Q: The target is an XdhC family protein from Paenibacillus: MEELIHALDDCRSEHRACVVATIVDVDGSAYRREGARCLIHTDGEVTGILSGGCIEEDLREHAQEVLRTLEPRKLLYDFRIGEDEVWGIGLGCNGAITVWLEPFDPVRAPDAADRICLLYTS

The starting antibody Fv, with heavy (HC) and light (LC) chains each numbered sequentially, is: VH: EVQLVESGGGLVQPGGSLRLSCAASGFTLNDYMSTWVRQAPGKGLEWVSYIWDEFGSTYYADSVKGRFTISRDNSKNTLYLQMNSLRAEDTAVYYCAREGLRRSPHGLDVWGQGTLVTVSS VL: DIQMTQSPSSLSASVGDRVTITCQASQDIDIFLNWYQQKPGKAPKLLIYDASKLQTGVPSRFSGSGSGTDFTFTISSLQPEDIATYYCQQDSYAPYTFGQGTKVEIK

Predicted structure:
Amino acid sequence: MEELIHALDDCRSEHRACVVATIVDVDGSAYRREGARCLIHTDGEVTGILSGGCIEEDLREHAQEVLRTLEPRKLLYDFRIGEDEVWGIGLGCNGAITVWLEPFDPVRAPDAADRICLLYTS
Amino acid sequence: EVQLVESGGGLVQPGGSLRLSCAASGFTLNDYMSTWVRQAPGKGLEWVSYIWDEFGSTYYADSVKGRFTISRDNSKNTLYLQMNSLRAEDTAVYYCAREGLRRSPHGLDVWGQGTLVTVSS
Amino acid sequence: DIQMTQSPSSLSASVGDRVTITCQASQDIDIFLNWYQQKPGKAPKLLIYDASKLQTGVPSRFSGSGSGTDFTFTISSLQPEDIATYYCQQDSYAPYTFGQGTKVEIK
Repeated sequence: MEELIHALDDCRSEHRACVVATIVDVDGSAYRREGARCLIHTDGEVTGILSGGCIEEDLREHAQEVLRTLEPRKLLYDFRIGEDEVWGIGLGCNGAITVWLEPFDPVRAPDAADRICLLYTS
Repeated sequence: EVQLVESGGGLVQPGGSLRLSCAASGFTLNDYMSTWVRQAPGKGLEWVSYIWDEFGSTYYADSVKGRFTISRDNSKNTLYLQMNSLRAEDTAVYYCAREGLRRSPHGLDVWGQGTLVTVSS
Repeated sequence: DIQMTQSPSSLSASVGDRVTITCQASQDIDIFLNWYQQKPGKAPKLLIYDASKLQTGVPSRFSGSGSGTDFTFTISSLQPEDIATYYCQQDSYAPYTFGQGTKVEIK
């Protein structure tokens, strides 16, 4: 029913892979909260917003590994540290987020494609 | 009173099939990642499979891929593990467990009591 | 797959002793390591998650530390009810992998 579900359905119908990134934990302040998601496409385009910019590019590199392995990954982004490394991310203030990366590949792992039909028709 | 209860274990011959069930109470399965973990007699813990509730994505250990199928019936709040082409090395106690992905804790915080599967001639 | 190596495989200690168990991951898993207690005939029980966070209802004598590849689990004062096998488990990468376990006994 949202932009994300529409984008996943497009991937399924076009037999294209992507990675779903979900915030699964927030410690302190963050731009988005637990449950927020984005899609990272094979061409590097991102559907949705997690952090207002900077973390999504870093997620893209990790997403390529997830697509190669088809194995989910949990990542920690700690915005409380580094006077310079998390500067753009620090707009969410003094927090840390844990992000779950999950592959969606309708060719190599078709089980996920069936679930979009269920979500869309509910 | 959060609880998971497995059932469906038993004795089966090699090459046979068995379906395990895991009934959840006190919480909604679809709000969590659901996992099967097994333990061969006298051995350690081995992850078998999980299903992620957001998109229903499923993942399997290499040792069971192609033979086992995890599924979930949200109307019955029940997790299943369909086990086909069973082998002697599949003999184990099978546990279902959950992980709270949107909230702490992030480990497997609720486990069932386990159900024994014995694959033997 | 990430290999998890626990040390020691077993130990025997007196009531009141400090017990330390280590777990090493074959690659960097950040803080994403959990510790479980399993008593004979029972399901595992989560004690520590995210390397150092104590699960609700778990006694404060249990603690965990570490990040990257090297992790430590400590019982500050061993109690008789702590007789169990303890497992580390990583959940940074699928498949989740467990250490081989550490059996703790009372002398």

A: Every structure and binding verdict here comes from computation, not experiment.

Q: What do HC Ser57Thr and HC Tyr59Gly do in the first step?

A: They are predicted to weaken binding. In CDR-H2, threonine keeps serine's hydrogen bond to target Glu102, but glycine cannot replace the ring that rests on target Pro72 and Pro103. HC Phe55 also leaves target Leu8. The missing ring is the likelier cause, and the starting design stays.

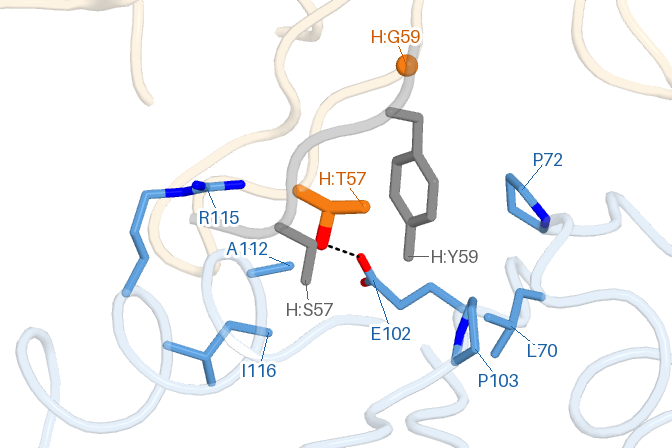
HC Ser57Thr and HC Tyr59Gly near target Pro72, Glu102 and Pro103, with old side chains gray, new ones orange and target residues blue. In every panel, a dashed line is a polar contact in that particular model; the discussion ignores those that don't recur across predictions.

Q: What about HC Asp53Glu with HC Thr58Ile?

A: This design is more likely to bind, by the model, and becomes the best design so far. Isoleucine packs against target Arg115, which threonine only grazes, plausibly using arginine's hydrocarbon stem. The longer glutamate just reaches target Leu119, and HC Phe55 trades target Leu8 for Thr22. Both mutations carry forward, their shares of the gain unknown.

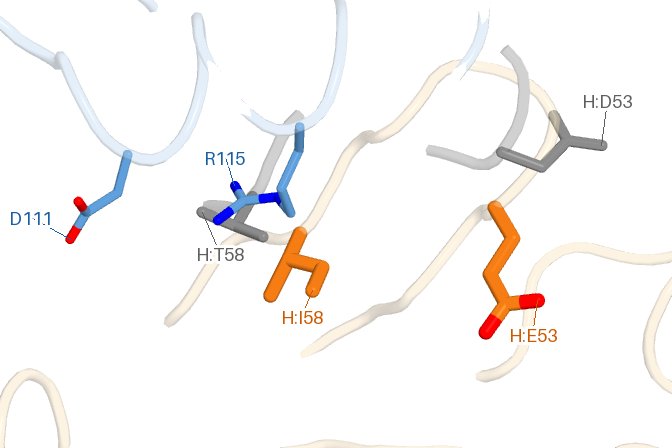
HC Thr58Ile and HC Asp53Glu, with target Asp111 and Arg115.

Q: How do HC Phe55His and LC Asp91Tyr fare?

A: They are predicted to weaken binding sharply, and both are dropped. Beforehand, HC Phe55 lies against target Thr22, Val24 and Arg37, while LC Asp91 in CDR-L3 forms a salt bridge with target Lys74. Histidine is more polar than phenylalanine and tyrosine lacks aspartate's charge, so either could hurt. The model cannot place this variant reliably, leaving its contacts unknown.

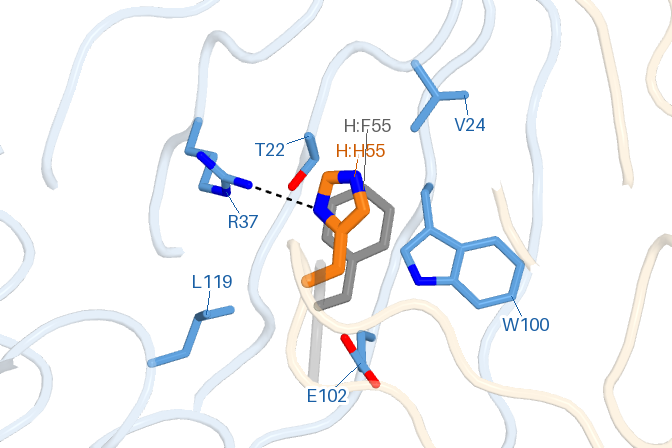
HC Phe55His, with target Thr22, Val24, Arg37 and Trp100.

Q: And HC Ile58Thr with LC Ile31Lys?

A: The result is less likely to bind, by the model, than the best design so far, which stays. Restoring threonine loosens the contact with target Arg115, and HC Gly56 loses its backbone hydrogen bond to that residue. HC Phe55 swaps target Thr22 for Ile116. In CDR-L1, lysine still touches target Leu76, though its charge may suit a leucine neighbor poorly.

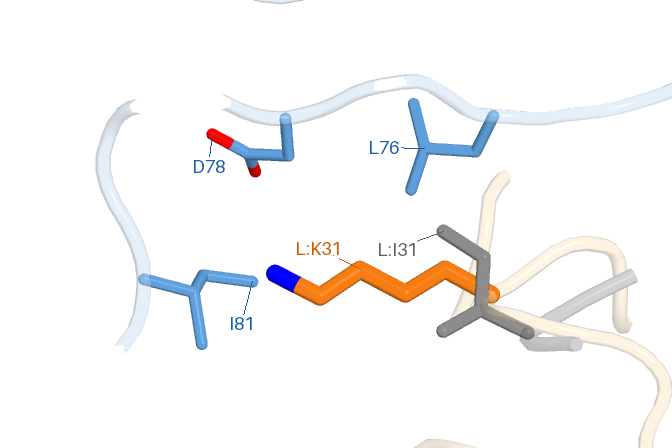
LC Ile31Lys, with target Leu76, Asp78 and Ile81.

Q: What follows from HC Gly56Ile and LC Tyr93Ile?

A: Predicted binding weakens, so neither is kept. HC Ile56 meets target Ile116 but lacks glycine's backbone hydrogen bond to target Arg115. LC Ile93 touches target Glu71 and Arg73 without tyrosine's hydrogen bond to the latter, and LC Tyr96 reaches target Trp100. The extra packing apparently fails to compensate, perhaps because the CDR-H2 turn needs glycine's flexibility.

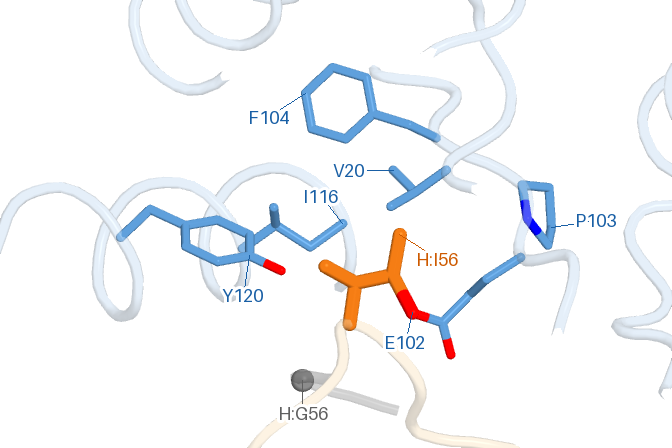
HC Gly56Ile, with target Val20, Glu102 and Ile116.

Q: Where do HC Ile58Trp and HC Arg102Leu lead?

A: To a design less likely to bind, by the model, and it is set aside. In CDR-H3, leucine keeps the contact with target Val24 and removes a positive charge near target Arg37, which looks helpful. Tryptophan still lies on target Arg115, but HC Gly56 loses its hydrogen bond there. The bulky ring may displace the loop, though the two mutations are not separated.

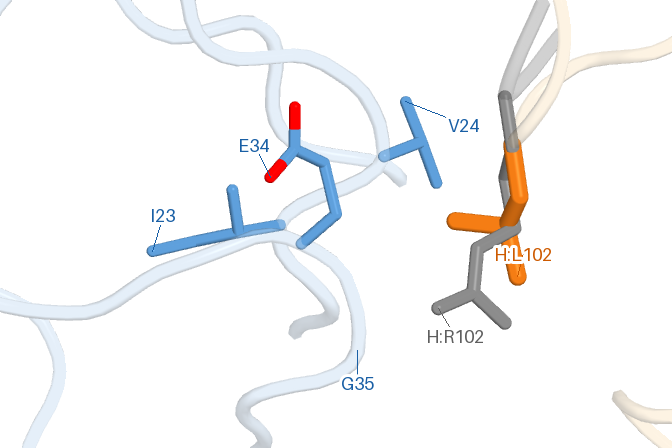
HC Arg102Leu, with target Ile23, Val24 and Glu34.

Q: What happens with HC Phe55Tyr and LC Tyr93Phe?

A: Predicted binding is about the same, and the best design so far stands. HC Tyr55 covers the same target residues, Thr22, Val24 and Arg37. LC Phe93 stays against target Arg73 but has no hydroxyl to bond with it, while HC Tyr59 gains packing and a hydrogen bond with target Glu102. Both hydroxyls seem optional, unless the effects cancel.

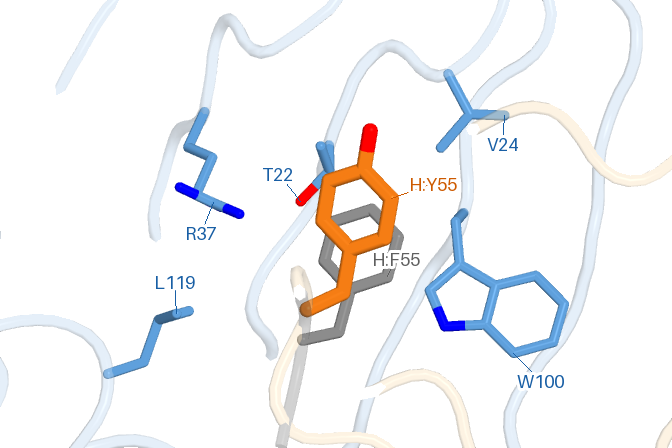
HC Phe55Tyr, with target Thr22, Val24 and Arg37.

Q: How about HC Arg102Lys with LC Ala94Thr?

A: The pair is predicted to strengthen binding, and both carry forward. Lysine makes no steady contact here, giving up target Val24 but easing the repulsion with target Arg37. Threonine preserves alanine's packing and backbone hydrogen bond with target Pro72. New hydrogen bonds link HC Tyr59 to target Glu102, HC Ser104 to the target Val24 backbone, and the HC Pro105 backbone to target Lys74. Neither mutation can be credited alone.

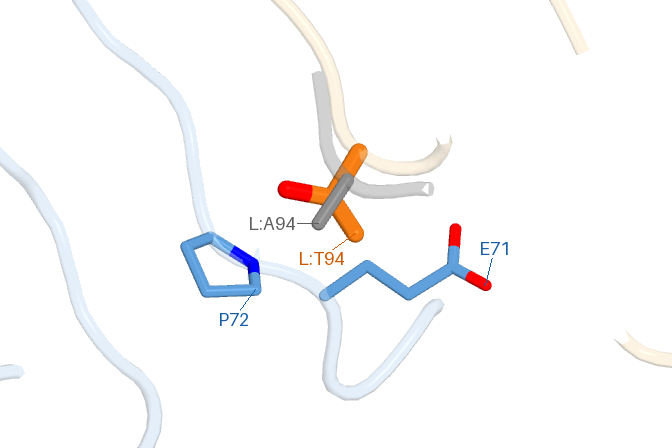
LC Ala94Thr, with target Glu71 and Pro72.

Q: What does LC Tyr96Glu do?

A: It makes the design more likely to bind, by the model, giving a new best design so far. Neither side chain steadily touches the target, so the effect seems indirect. HC Leu101 now nestles against target Val24, Lys74 and Trp100, while the HC Ser104 and Pro105 hydrogen bonds disappear. LC Asp1 also moves away from the like-charged target Glu71. Removing the ring may let CDR-H3 settle differently.

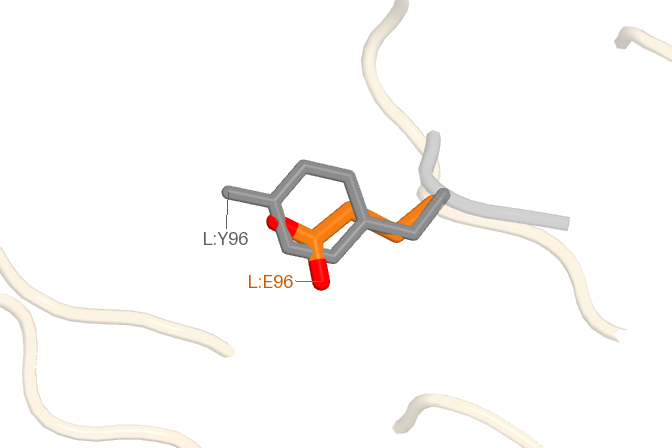
LC Tyr96Glu, with no target residue close enough to be drawn.

Q: And HC Ser34Met with HC Phe55Leu?

A: They leave predicted binding essentially unchanged and are not adopted. Position 34 in CDR-H1 has no steady target contact either way. Leucine keeps phenylalanine's contacts with target Thr22 and Trp100 but loses Arg37. HC Leu101 gives up its packing, possibly offset as HC Trp52, Ser104 and Pro105 engage target Val24, Asp25 and Lys74, respectively.

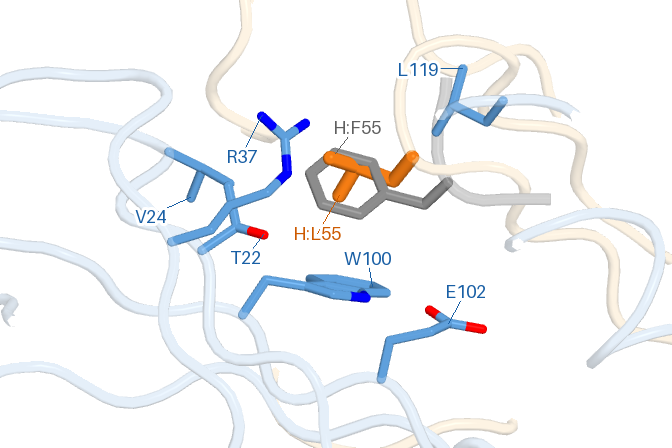
HC Phe55Leu, with target Thr22, Arg37 and Trp100.

Q: What does HC Phe55Leu do by itself?

A: The design is about as likely to bind, by the model, so phenylalanine stays. Leucine again touches target Thr22 and Trp100 without Arg37, and HC Trp52 reaches target Val24. This patch apparently accepts a nonpolar side chain without a ring. HC Leu101 holds its contacts, suggesting that their loss in the previous step involves the methionine.

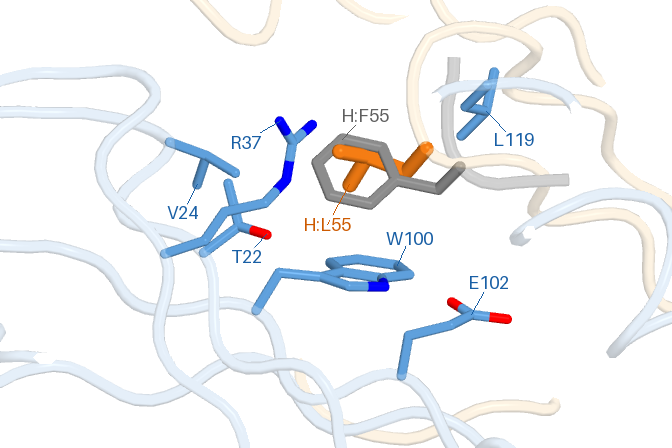
HC Phe55Leu alone, with target Thr22, Val24 and Trp100.

Q: What comes of HC Ser57Thr with LC Pro95Leu?

A: This variant is far less likely to bind, by the model, and is discarded. The hydrogen bond from HC position 57 to target Glu102 vanishes, as does LC Pro95's light touch on target Glu71. HC Tyr59 stops packing on target Glu102, and HC Leu101 leaves target Val24 and Lys74. Threonine keeps its bond in the first step, so suspicion falls on losing proline, which may brace CDR-L3.

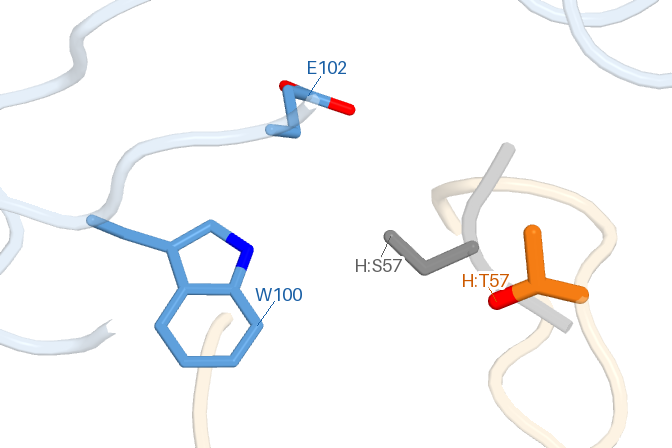
HC Ser57Thr, with target Trp100 and Glu102.

Q: How do HC Glu54Asn and LC Phe32Tyr turn out?

A: A large weakening of binding is predicted, and neither stays. Asparagine gives up the salt bridge with target Arg37 and only brushes target Leu119, while HC Lys102 now sits near that arginine's like charge. Tyrosine keeps phenylalanine's packing on target Lys74, Leu75, Leu76 and Thr98, adding hydrogen bonds to the Leu75 backbone and Thr98. The lost negative charge is therefore the more plausible culprit.

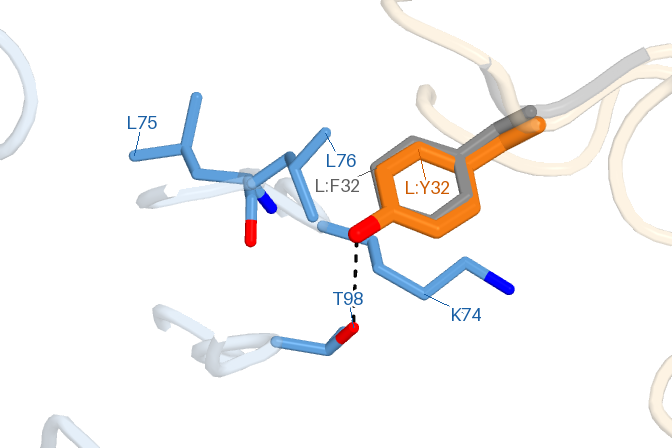
LC Phe32Tyr, with target Lys74, Leu75, Leu76 and Thr98.

Q: What about LC Asp30His and LC Thr94Ile?

A: Predicted binding hardly moves, so the best design so far is retained. Histidine exchanges aspartate's hydrogen bond to the target Leu76 backbone for one to target Arg73, and touches Leu75 as well as Leu76. Isoleucine adds target Trp100 to the Pro72 contact. These gains may be balanced by HC Tyr59 losing its packing on target Glu102 and LC Asp1 approaching target Glu71.

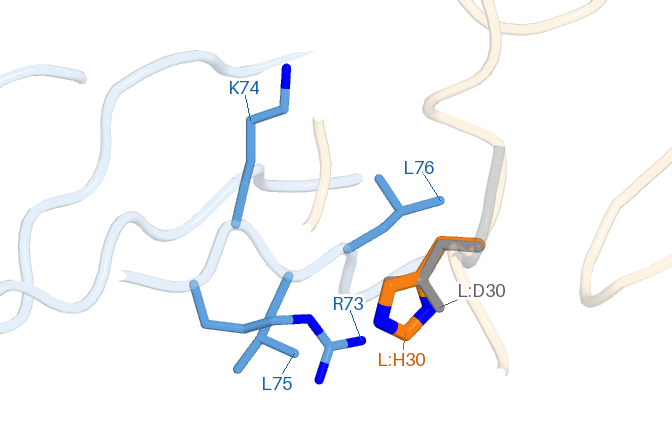
LC Asp30His, with target Arg73, Leu75 and Leu76.

Q: And LC Thr94Pro?

A: It is predicted to weaken binding greatly and is dropped. Proline still touches target Pro72, and HC Trp52 gains target Val24. LC Tyr93 loses its hydrogen bond to target Arg73, and HC Tyr59 its packing on target Glu102. Both losses are tolerated in earlier steps, so the contacts explain little. A rigid proline beside LC Pro95 may strain the loop.

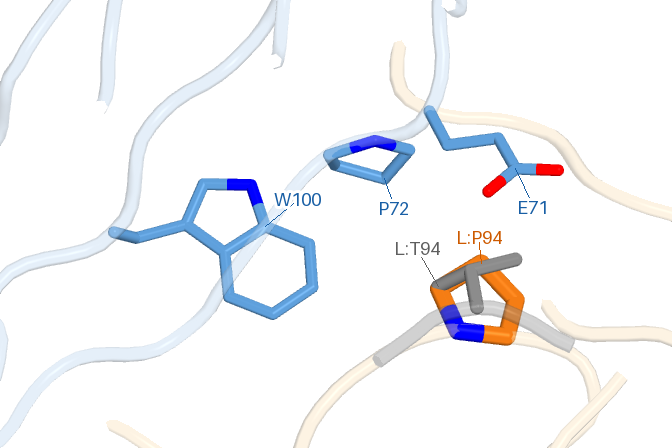
LC Thr94Pro, with target Glu71, Pro72 and Trp100.

Q: What is the effect of HC Ser104Gly?

A: The model finds binding about equally likely, and serine remains. Neither residue holds a steady target contact at this CDR-H3 position, which may explain the tolerance. HC Met33 takes up a contact with target Trp100 as HC Phe55 loses one.

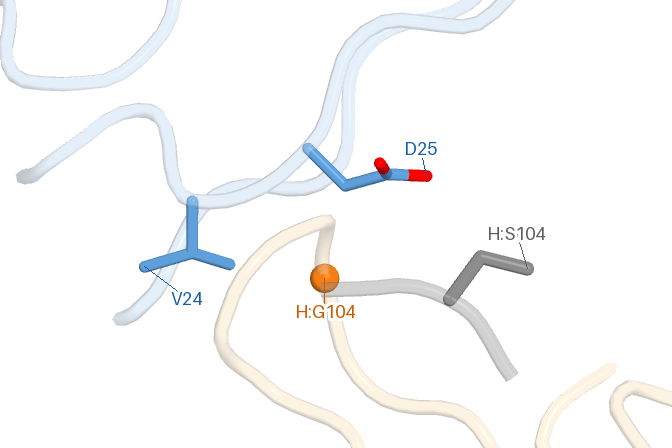
HC Ser104Gly near target Val24 and Asp25, with the old binder laid onto the new pose.

Q: How does LC Ser52Thr fare?

A: No real change in binding is predicted, and it is not kept. This CDR-L2 position makes no steady target contact with either small hydroxyl side chain, so the extra methyl group probably has little to act on.

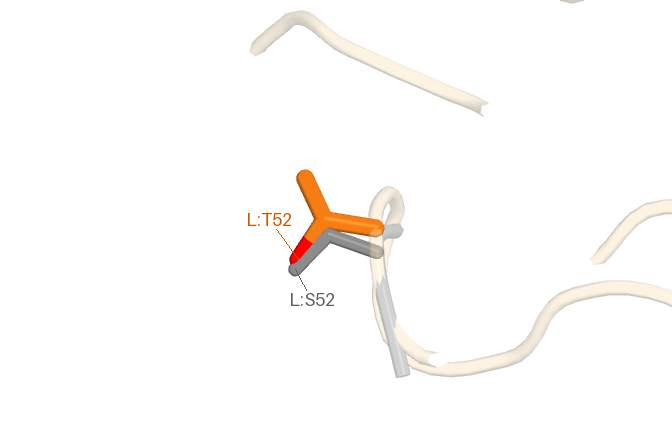
LC Ser52Thr, with no target residue close enough to be drawn.

Q: Which design is best overall?

A: The one from step nine, carrying HC Asp53Glu, Thr58Ile and Arg102Lys with LC Ala94Thr and Tyr96Glu. It has a confidently modelled interface and is far more likely to bind, by the model, than the start: VH: EVQLVESGGGLVQPGGSLRLSCAASGFTLNDYMSTWVRQAPGKGLEWVSYIWEEFGSIYYADSVKGRFTISRDNSKNTLYLQMNSLRAEDTAVYYCAREGLKRSPHGLDVWGQGTLVTVSS VL: DIQMTQSPSSLSASVGDRVTITCQASQDIDIFLNWYQQKPGKAPKLLIYDASKLQTGVPSRFSGSGSGTDFTFTISSLQPEDIATYYCQQDSYTPETFGQGTKVEIK

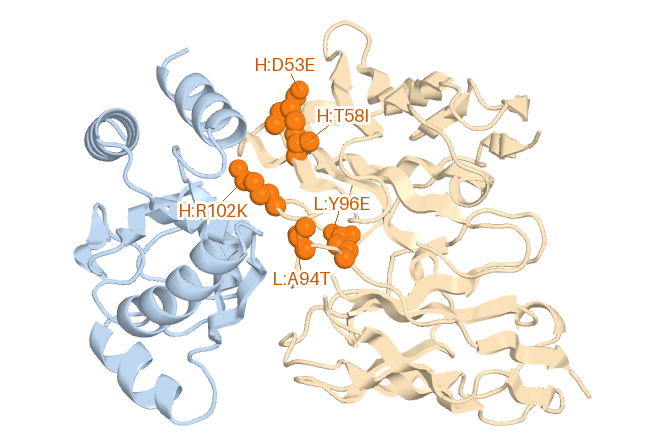
The final complex, with the target pale blue, the binder pale orange and side chains that differ from the start as orange spheres.

Q: What does this target want from a binder?

A: The predictions favor acidic partners for its positive charges: HC Glu54 for target Arg37 and LC Asp91 for target Lys74. They favor nonpolar cover for target Trp100 and its neighbors, from HC Tyr50, Trp52, Leu101 and position 55, where phenylalanine, leucine and apparently tyrosine all serve. HC Ile58 and Gly56 hold target Arg115, while the hydroxyls of HC Ser57 and Tyr59 bond to target Glu102. Along target Pro72 to Leu76, the preferred design uses rings at LC 32 and 93, backbone pairing from LC Ser92, and threonine at LC 94. Away from direct contact, glutamate beats tyrosine at LC 96.

The clearest thing to avoid is proline at LC 94. Paired mutations also argue, less firmly, against removing either salt bridge, replacing LC Pro95, adding bulk at HC 56, putting tryptophan at HC 58 or stripping the ring from HC 59.